# Interface determinants of a minibinder against an FeS cluster biogenesis domain protein

## The starting design and how it sits

The target is an FeS cluster biogenesis domain-containing protein from Lentisphaerota, and the sequence used here may be one domain of it. Proteins of this family are associated with the assembly of iron-sulfur clusters.

Target sequence: MQITEQAKLHLLTLVNRISPKPIGLRFDGSVGTCRASVPILKPVSQPPPGYLPLSIGEIMFFIPKNYEEVFKTATLDYETGLFARGLNLTWPHREGGCPNCNQH

The binder is a minibinder of 89 residues, with an N-terminal helix and a four-stranded sheet.

Starting design: VSEQAVEDLGEEIFERVVEKEGITNKEDLELEFNLAPPDKKGYSYILVHYIYIHNGRYREWLYRYDLHYVDGEFIILGEEQLDYDDYNQ

Computed backbone of the complex, before any changes:
């Protein structure tokens, strides 16, 4: 997984405001639009059972085993555009694709 | 879709969650979103991640709003909470 400098700084700022300080962020999947996916990242105080640890940009992530390869190929960015603002996930296989973003 | 229409939508959904969730410190509420571009008939949706960190307590909500873009404005047709987390248990 690649993490941009803006996304890294945003996440570190958020984590540093939480008490007690979390050991990392649990990835519970994403919900998508036509542009990008919104990640579901939840702070945790201990390693969740059945999740794989992965350290990226000085941030510890905990990923479900079935998401390991999908997560490792993603880019986490912080968007400031008209249609997306905040943390967003993109994947190489989603480039130019709009129809795969619909989710309730 | 104009930038003003998106800003107006953002203000409306911000005030909705403030009232619904009883948020007292608006300056600590962050709103992140993904807005689907409207289709040919003007129908759309927005996924909104509300993040509220106050005195070290972390709460977040994920909402979907169904939208109709008409006459340069977004009209909210429906609302659904998709997820919630409260770290300080």
């Amino acid at each position: 997984m690649q993490i941009t400098e803006q996304a890294k700084l945003h996440l570190l700022t958020l984590v540093n405001r939480i008490s007690p300080k979390p050991i990392g962020l649990r990835f519970d999947g994403s919900v998508g639009t036509c542009r990008a996916s919104v990640p579901i990242l939840k702070p945790v105080s201990q390693p969740p059972p059945g999740y794989l640890p992965l350290s990226i940009g000085e941030i510890m992530f905990f990923i479900p085993k079935n998401y390991e390869e999908v997560f490792k190929t993603a880019t986490l960015d912080y968007e400031t555009g008209l249609f997306a603002r905040g943390l967003n996930l993109t994947w190489p296989h989603r480039e130019g694709g709009c129809p795969n973003c619909n989710q309730h | 879709v104009s930038e003003q229409a998106v800003e107006d939508l953002g203000e409306e959904i911000f005030e909705r969650v403030v009232e619904k969730e009883g948020i007292t410190n608006k300056e600590d509420l962050e709103l992140e979103f993904n807005l689907a571009p409207p289709d040919k008939k003007g129908y759309s949706y927005i996924l909104v991640h509300y993040i509220y960190i106050h005195n070290g307590r972390y709460r977040e909500w994920l909402y979907r709003y169904d939208l109709h873009y008409v006459d340069g404005e977004f009209i909210i047709l429906g609302e659904e909470q998709l997820d919630y987390d409260d770290y300080n248990q």

Strand 1 of the binder lies along the target segment from Leu82 to Asn88. Binder Phe33 and Leu35 pair with target Arg85 and Phe83 through backbone hydrogen bonds, and their side chains pack there too. Binder Glu32 hydrogen-bonds to target His10 and to the backbone of target Leu87. Strands 2 and 3 cover target Leu14 and Val31 with binder Leu47, Ile51, Ile53 and Leu62. Binder Asp83 forms a salt bridge with target Lys42. Near the C-terminus, binder Tyr87 packs among target Ile18, Pro20, Pro22, Pro43, Val44 and Ser45, and its side chain hydrogen-bonds to the backbone of Pro20.

Every structure here, and every gain, loss or tie reported below, is a calculation and not a laboratory measurement. Whether any of these designs really binds is unknown. Each step is compared with the best design so far, which at first is the starting design.

## Strand 1, the N-terminus and the C-terminal loop

The first step combines the substitutions L35T and D85K, and computed binding goes down. Leu35 of the binder packs on target Phe83. Thr35 keeps that packing and the backbone pairing, and its side chain adds a hydrogen bond to the backbone of Phe83, but binder Pro37 no longer packs there. At position 85, both the old aspartate and the new lysine lie against target Lys42. A plausible reason is that D85K sets two positive charges side by side, though L35T also gives up greasy surface and the pair cannot be separated. The starting design stays in place.

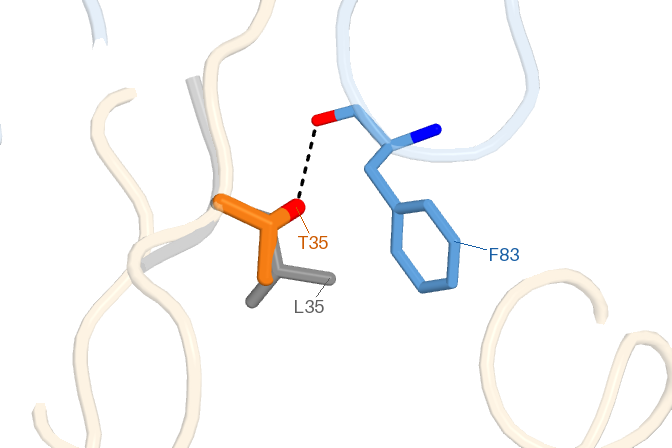
Close-up of L35T, with the old side chain in gray, the new one in orange and target Phe83 in blue. Only one of the repeated predictions is pictured each time, with dashes for its possible hydrogen bonds; the text counts only contacts that most of the models share.

The second step is S2T, a single substitution in the N-terminal loop, and predicted binding is essentially unchanged. Serine and threonine alike only graze target Leu82, so the added methyl group probably has little to act on. The salt bridge between binder Asp28 and target Arg17 disappears from the model, at no visible cost. The starting design is kept.

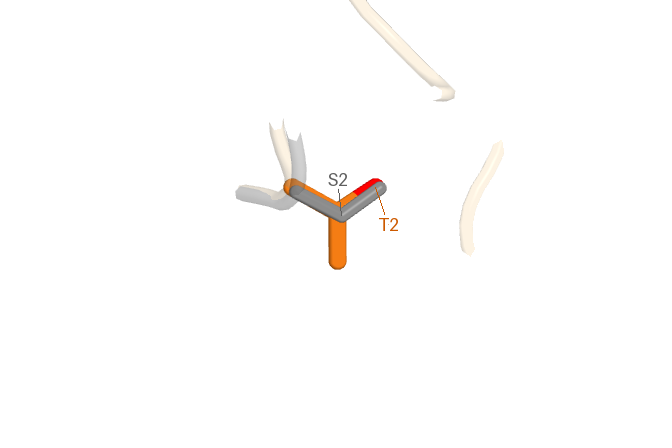
Close-up of S2T, where no target residue is close enough to be drawn.

Next come D83Y and Y87I together, and this version scores below the best design so far. Tyr83 exchanges the salt bridge with target Lys42 for a hydrogen bond and packing on the same residue. Ile87 touches only target Lys42 and Pro43, losing the rest of the pocket that Tyr87 fills and the hydrogen bond to the backbone of Pro20. Nearby, binder Asp85 gains a salt bridge with Lys42 and His49 packs on Val38, while Leu62 leaves Ile40. Isoleucine has neither an aromatic ring nor a hydroxyl group, which may account for much of the loss, but D83Y could contribute. Neither substitution is carried forward.

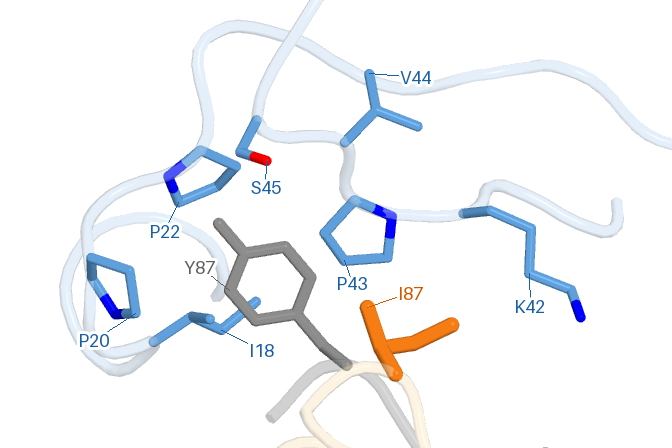
Close-up of Y87I with target Ile18, Pro20, Pro22, Lys42, Pro43, Val44 and Ser45.

N34S, back on strand 1, leaves the design level with its parent in the model. Asn34 hydrogen-bonds to target Asn88, whereas Ser34 hydrogen-bonds to the backbone of target Ala36. Elsewhere, binder Glu32 packs on Leu87 and His49 on Val38, while Glu30 loses its hydrogen bond to Tyr78. The even result may reflect one polar contact standing in for another. The best design so far does not change.

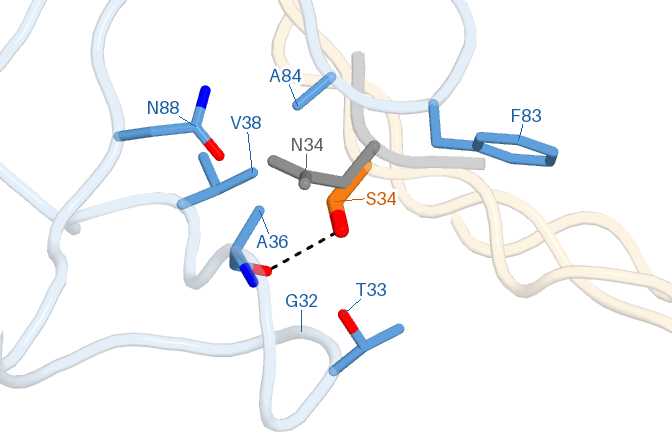
Close-up of N34S with target Gly32, Thr33, Ala36, Val38, Phe83, Ala84 and Asn88.

The fifth step pairs E32K with Y45N, and the result is less likely to bind, by the model. Glu32 has hydrogen bonds to target His10 and to the backbone of Leu87, and it packs on Gly86. Lys32 packs on His10, Tyr78 and Gly86 but makes neither hydrogen bond. Tyr45 has only slight contact with target Gly32 and Thr33, and Asn45 has none that lasts. Binder Glu30 also loses its hydrogen bond to Tyr78, as it does with N34S. The missing polar contacts at position 32 are a reasonable suspect, although Y45N may share the blame. Both changes are dropped.

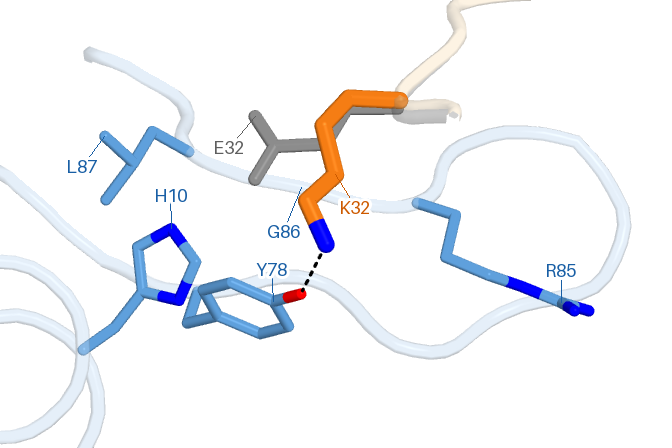
Close-up of E32K with target His10, Tyr78, Arg85, Gly86 and Leu87.

## Across the sheet, from strand 3 to strand 1

E60S, on strand 3, is predicted to bind more tightly than the starting design. Glu60 lightly touches target Leu41 and Lys42, and Ser60 makes no steady contact at all. The salt bridge between binder Asp28 and target Arg17 is lost as well. The contacts therefore do not explain the gain. E60S is carried forward, and the design that contains it becomes the best design so far.

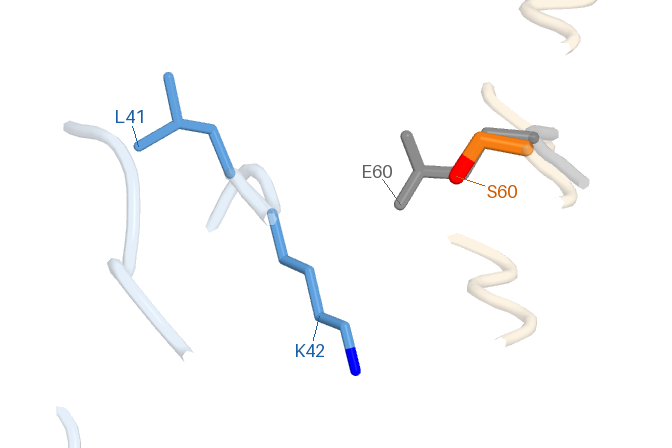
Close-up of E60S with target Leu41 and Lys42.

On that new background, E30D makes no real difference to computed binding. Glu30 hydrogen-bonds to target Tyr78, while Asp30 forms a salt bridge with target Arg17. The shorter acid keeps its negative charge and finds another polar partner, which may be why the balance holds. Glu30 remains in the best design so far.

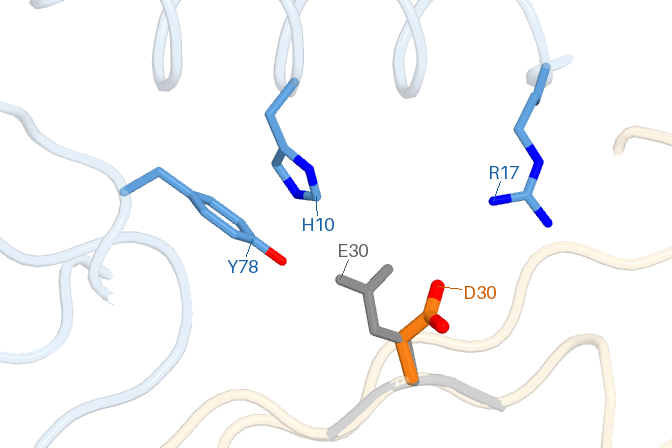
Close-up of E30D with target His10, Arg17 and Tyr78.

L47F and I75E arrive together, and the model rates the outcome about equal. Leu47 packs on target Val31, and Phe47 covers Val31 and Gly32. Position 75 has no steady target contact with either residue. Binder Asp28 regains its salt bridge with target Arg17, and Asn34 hydrogen-bonds to the backbone of Ala36. Phenylalanine probably suits this spot because it is still hydrophobic, though two opposing effects could also cancel. Neither change is kept.

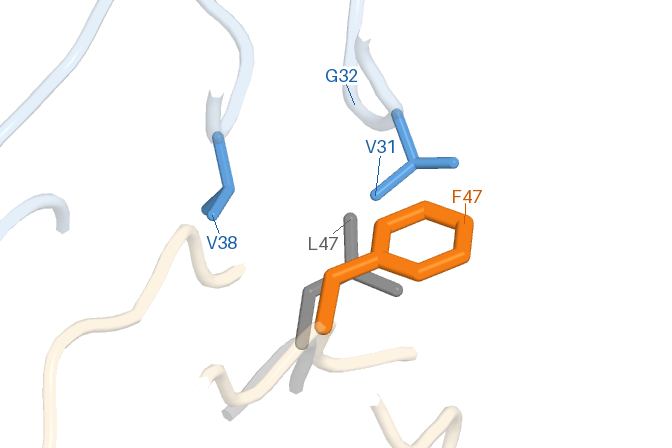
Close-up of L47F with target Val31, Gly32 and Val38.

Position 47 changes again in the step that joins E3Y to L47V, and predicted binding stays level. Tyr3 packs on target Leu82, as Glu3 does. Val47 packs on Val31 and Val38, and binder Tyr45 gains a hydrogen bond to the backbone of target Gly32. Valine offers less surface than leucine but the same greasy character, which may be enough here. The best design so far is still the one with E60S alone.

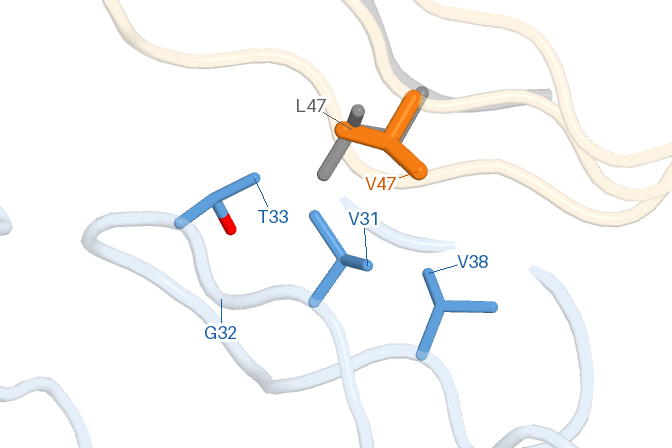
Close-up of L47V with target Val31, Gly32, Thr33 and Val38.

The tenth step brings E32Q and R57E, and computed binding goes up. Gln32 keeps every contact listed for Glu32: the hydrogen bond to target His10, the one to the backbone of Leu87, and the packing on Gly86. Position 57, on strand 3, has no steady target contact before or after. The contacts do not explain the improvement, and neither substitution can be given the credit alone. They do suggest that a neutral polar side chain can do the work of the acid at position 32. Both changes are carried forward with E60S.

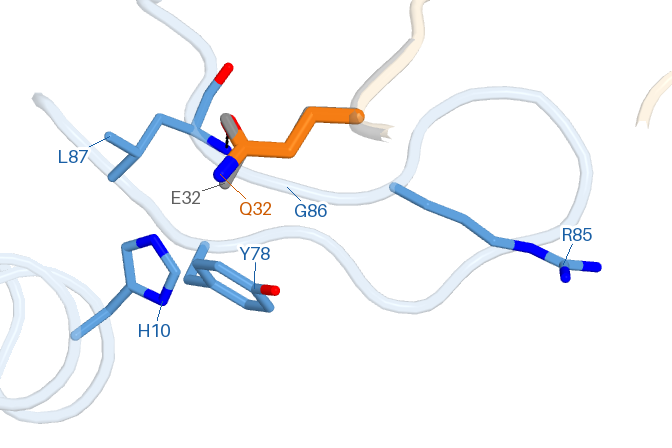
Close-up of E32Q with target His10, Tyr78, Arg85, Gly86 and Leu87.

## The Arg17 corner and the N-terminal helix

D28Y is predicted to bind far more weakly than the best design so far. Asp28 now has only a glancing contact with target Arg17, while Tyr28 packs on both Leu14 and Arg17. Binder Leu47 also gains packing on Gly32, but the backbone of binder Ile53 loses its hydrogen bond to Arg17. The large ring may disturb this corner more than its own packing repays. Asp28 stays.

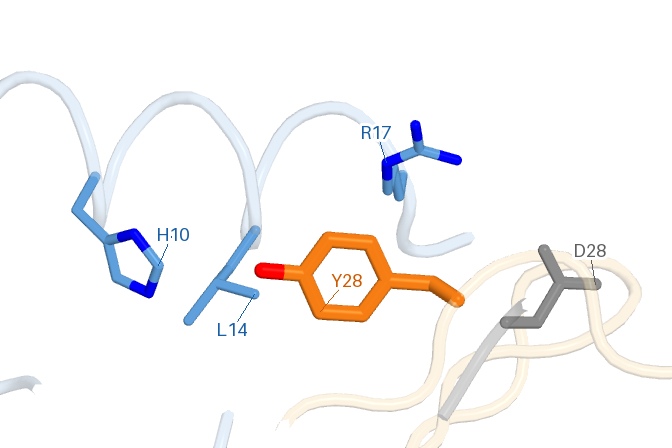
Close-up of D28Y with target His10, Leu14 and Arg17.

S2D returns to the N-terminal loop, with no meaningful shift in predicted binding. The faint contact between Ser2 and target Leu82 vanishes with Asp2. As with threonine, the likely reason is that this position has little hold on the target. Ser2 is retained.

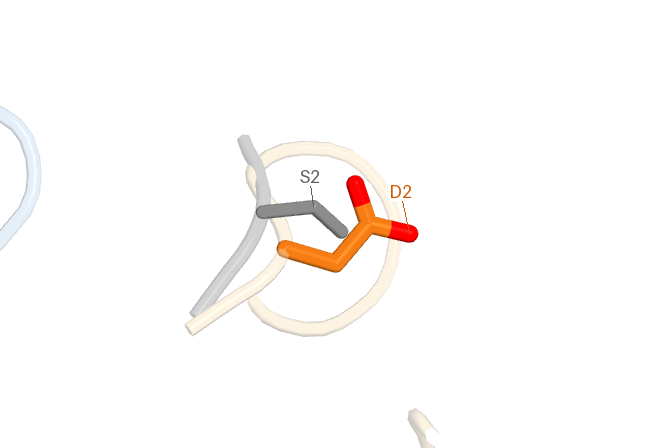
Close-up of S2D, where no target residue is close enough to be drawn.

E3G, one residue further on, also comes out even with the best design so far. Glu3 packs on target Leu82, and Gly3, with no side chain to offer, only brushes it. The packing from position 3 seems to add little, which agrees with the neutral step containing E3Y. Glu3 remains.

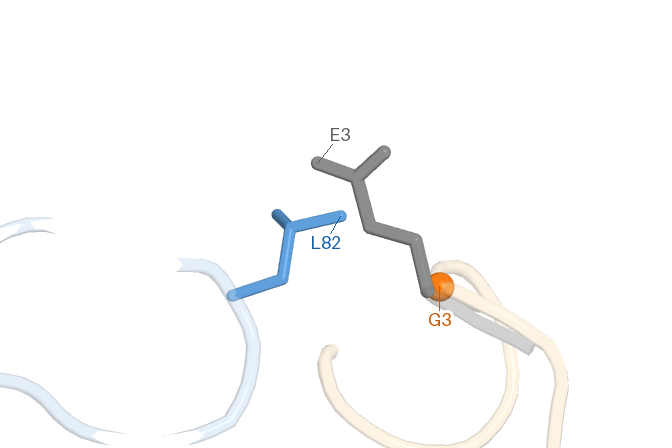
Close-up of E3G with target Leu82.

## The C-terminal loop and the neighboring strands

F33L and Y87K are introduced together, and the design scores below its parent. Leu33 keeps the backbone pairing with target Arg85 and packs on that residue, but loses the packing of Phe33 on Phe83 and Ala84. Lys87 has no steady target contact, so the whole set made by Tyr87 is gone. Binder Asn88 also loses its hydrogen bond to the backbone of target Ser19. A charged, non-aromatic side chain is probably a poor replacement in this largely greasy pocket, but F33L may add to the loss. Neither change is carried forward.

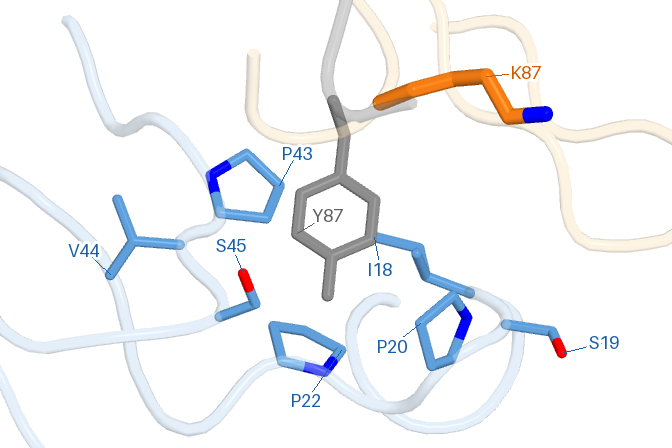
Close-up of Y87K with target Ile18, Ser19, Pro20, Pro22, Pro43, Val44 and Ser45.

N88S alters the next residue by itself, and the model makes it less likely to bind. Asn88 hydrogen-bonds through its side chain to the backbone of target Ser19. The shorter Ser88 makes no steady contact, and loss of that hydrogen bond is the simplest explanation. Asn88 is kept.

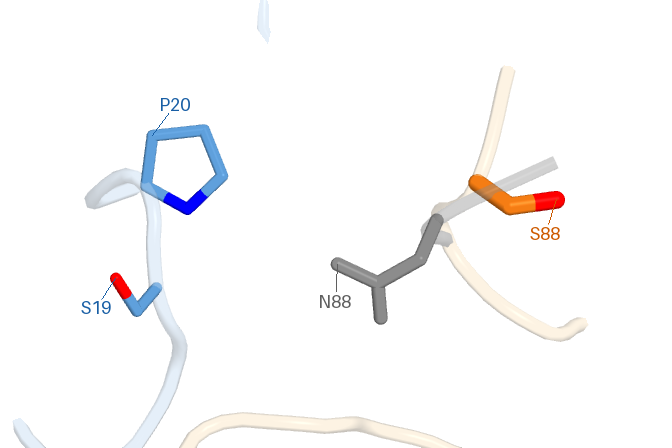
Close-up of N88S with target Ser19 and Pro20.

Y84W, on strand 4, sends computed binding down by a large margin. Tyr84 barely reaches target Lys42, while Trp84 packs on Val31. Other binder residues gain packing too: Asn34 on Val38, Tyr45 on Thr33 and Leu47 on Gly32. These added contacts do not explain the drop. The larger tryptophan may disturb how the binder sits, but that is only a guess. Tyr84 stays.

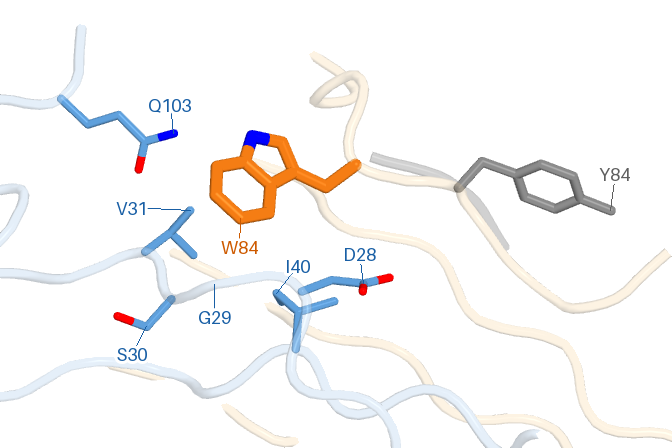
Close-up of Y84W, with the old binder laid onto the new pose, and target Asp28, Gly29, Ser30, Val31, Ile40 and Gln103.

L35V and Y87R form the next pair, which is predicted to bind more weakly. Val35 keeps both the backbone pairing and the packing on target Phe83. Arg87 retains packing on Ile18 and Pro43 and the hydrogen bond to the backbone of Pro20, and it adds one to Ser45, but its packing on Pro20, Pro22 and Val44 is lost. Binder Val6 gains Phe83, Pro37 loses it, and Asn88 again loses the backbone of Ser19. Arginine's hydrogen bonds may not make up for the missing aromatic ring, though L35V cannot be cleared. Both changes are set aside.

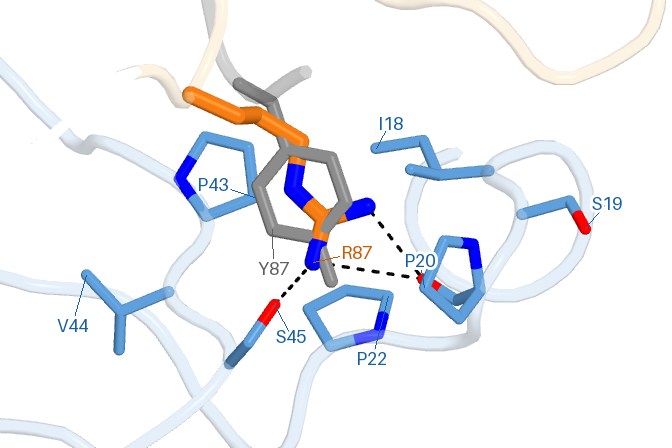
Close-up of Y87R with target Ile18, Ser19, Pro20, Pro22, Pro43, Val44 and Ser45.

I51V, on strand 2, gives a design that the model cannot clearly tell from the best design so far. Ile51 packs on target Leu14, and Val51 only skims it. Valine is slightly smaller but equally greasy, so the small loss of contact may simply matter little. Ile51 is retained.

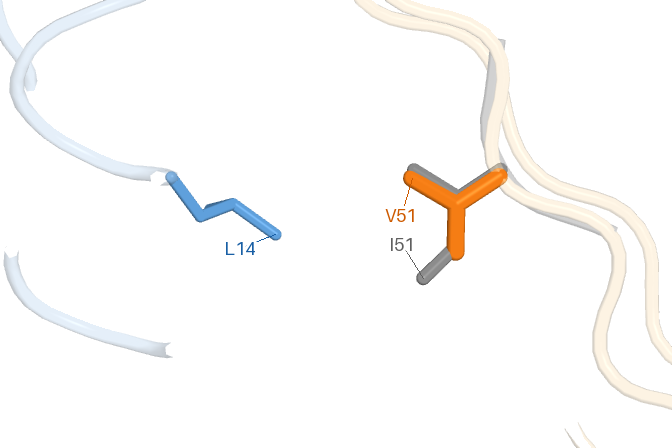
Close-up of I51V with target Leu14.

## The resulting design

The overall best is the design from the tenth step, which carries E60S, E32Q and R57E. It is predicted to bind far more tightly than the starting design, and the model is confident in its interface.

Final design: VSEQAVEDLGEEIFERVVEKEGITNKEDLELQFNLAPPDKKGYSYILVHYIYIHNGEYRSWLYRYDLHYVDGEFIILGEEQLDYDDYNQ

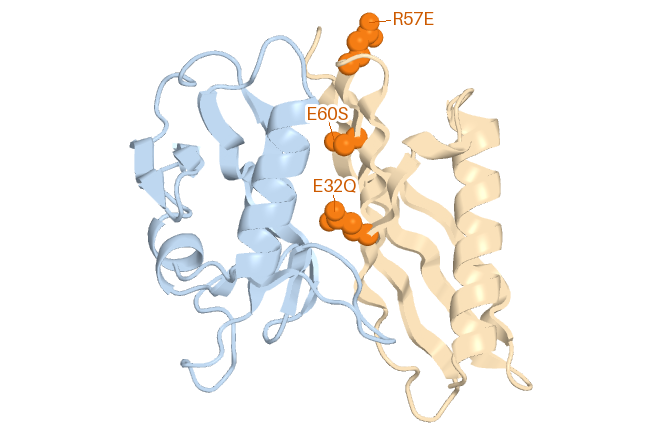
The whole final complex, with the target in pale blue, the binder in pale orange and the side chains that differ from the start as orange spheres.

## What this target wants from a binder

The predictions favor an aromatic residue with a hydroxyl group at binder position 87, where tyrosine fills the pocket lined by target Ile18, Pro20, Pro22, Pro43 and Val44. Isoleucine, lysine and arginine all appear in weaker designs, although each came with a second substitution. Asparagine at position 88 has the clearer support, because N88S lowers predicted binding on its own.

Along strand 1, the predictions favor keeping Phe33 and Leu35 against target Phe83, with the caution that their replacements were only seen in pairs. Position 32 appears to want a polar side chain that can hydrogen-bond to target His10 and the backbone of Leu87. Glutamine does this in the best design, while lysine does not and sits in a weaker one. Position 30 accepts either acid.

Facing target Lys42, aspartate at positions 83 and 85 is the safer choice, though the evidence again comes from paired changes. Position 47 seems content with leucine, valine or phenylalanine, and position 51 with isoleucine or valine. Positions 2, 3 and 34 tolerate the changes seen here, so they offer little leverage.

The largest predicted losses come from bulky aromatic residues at positions 28 and 84, even though both gain packing. More contact is therefore not a reliable guide to better predicted binding. The gains, in turn, come from steps at positions 60, 32 and 57 that add no listed contact, so residues at the rim deserve attention even when the contacts cannot say why.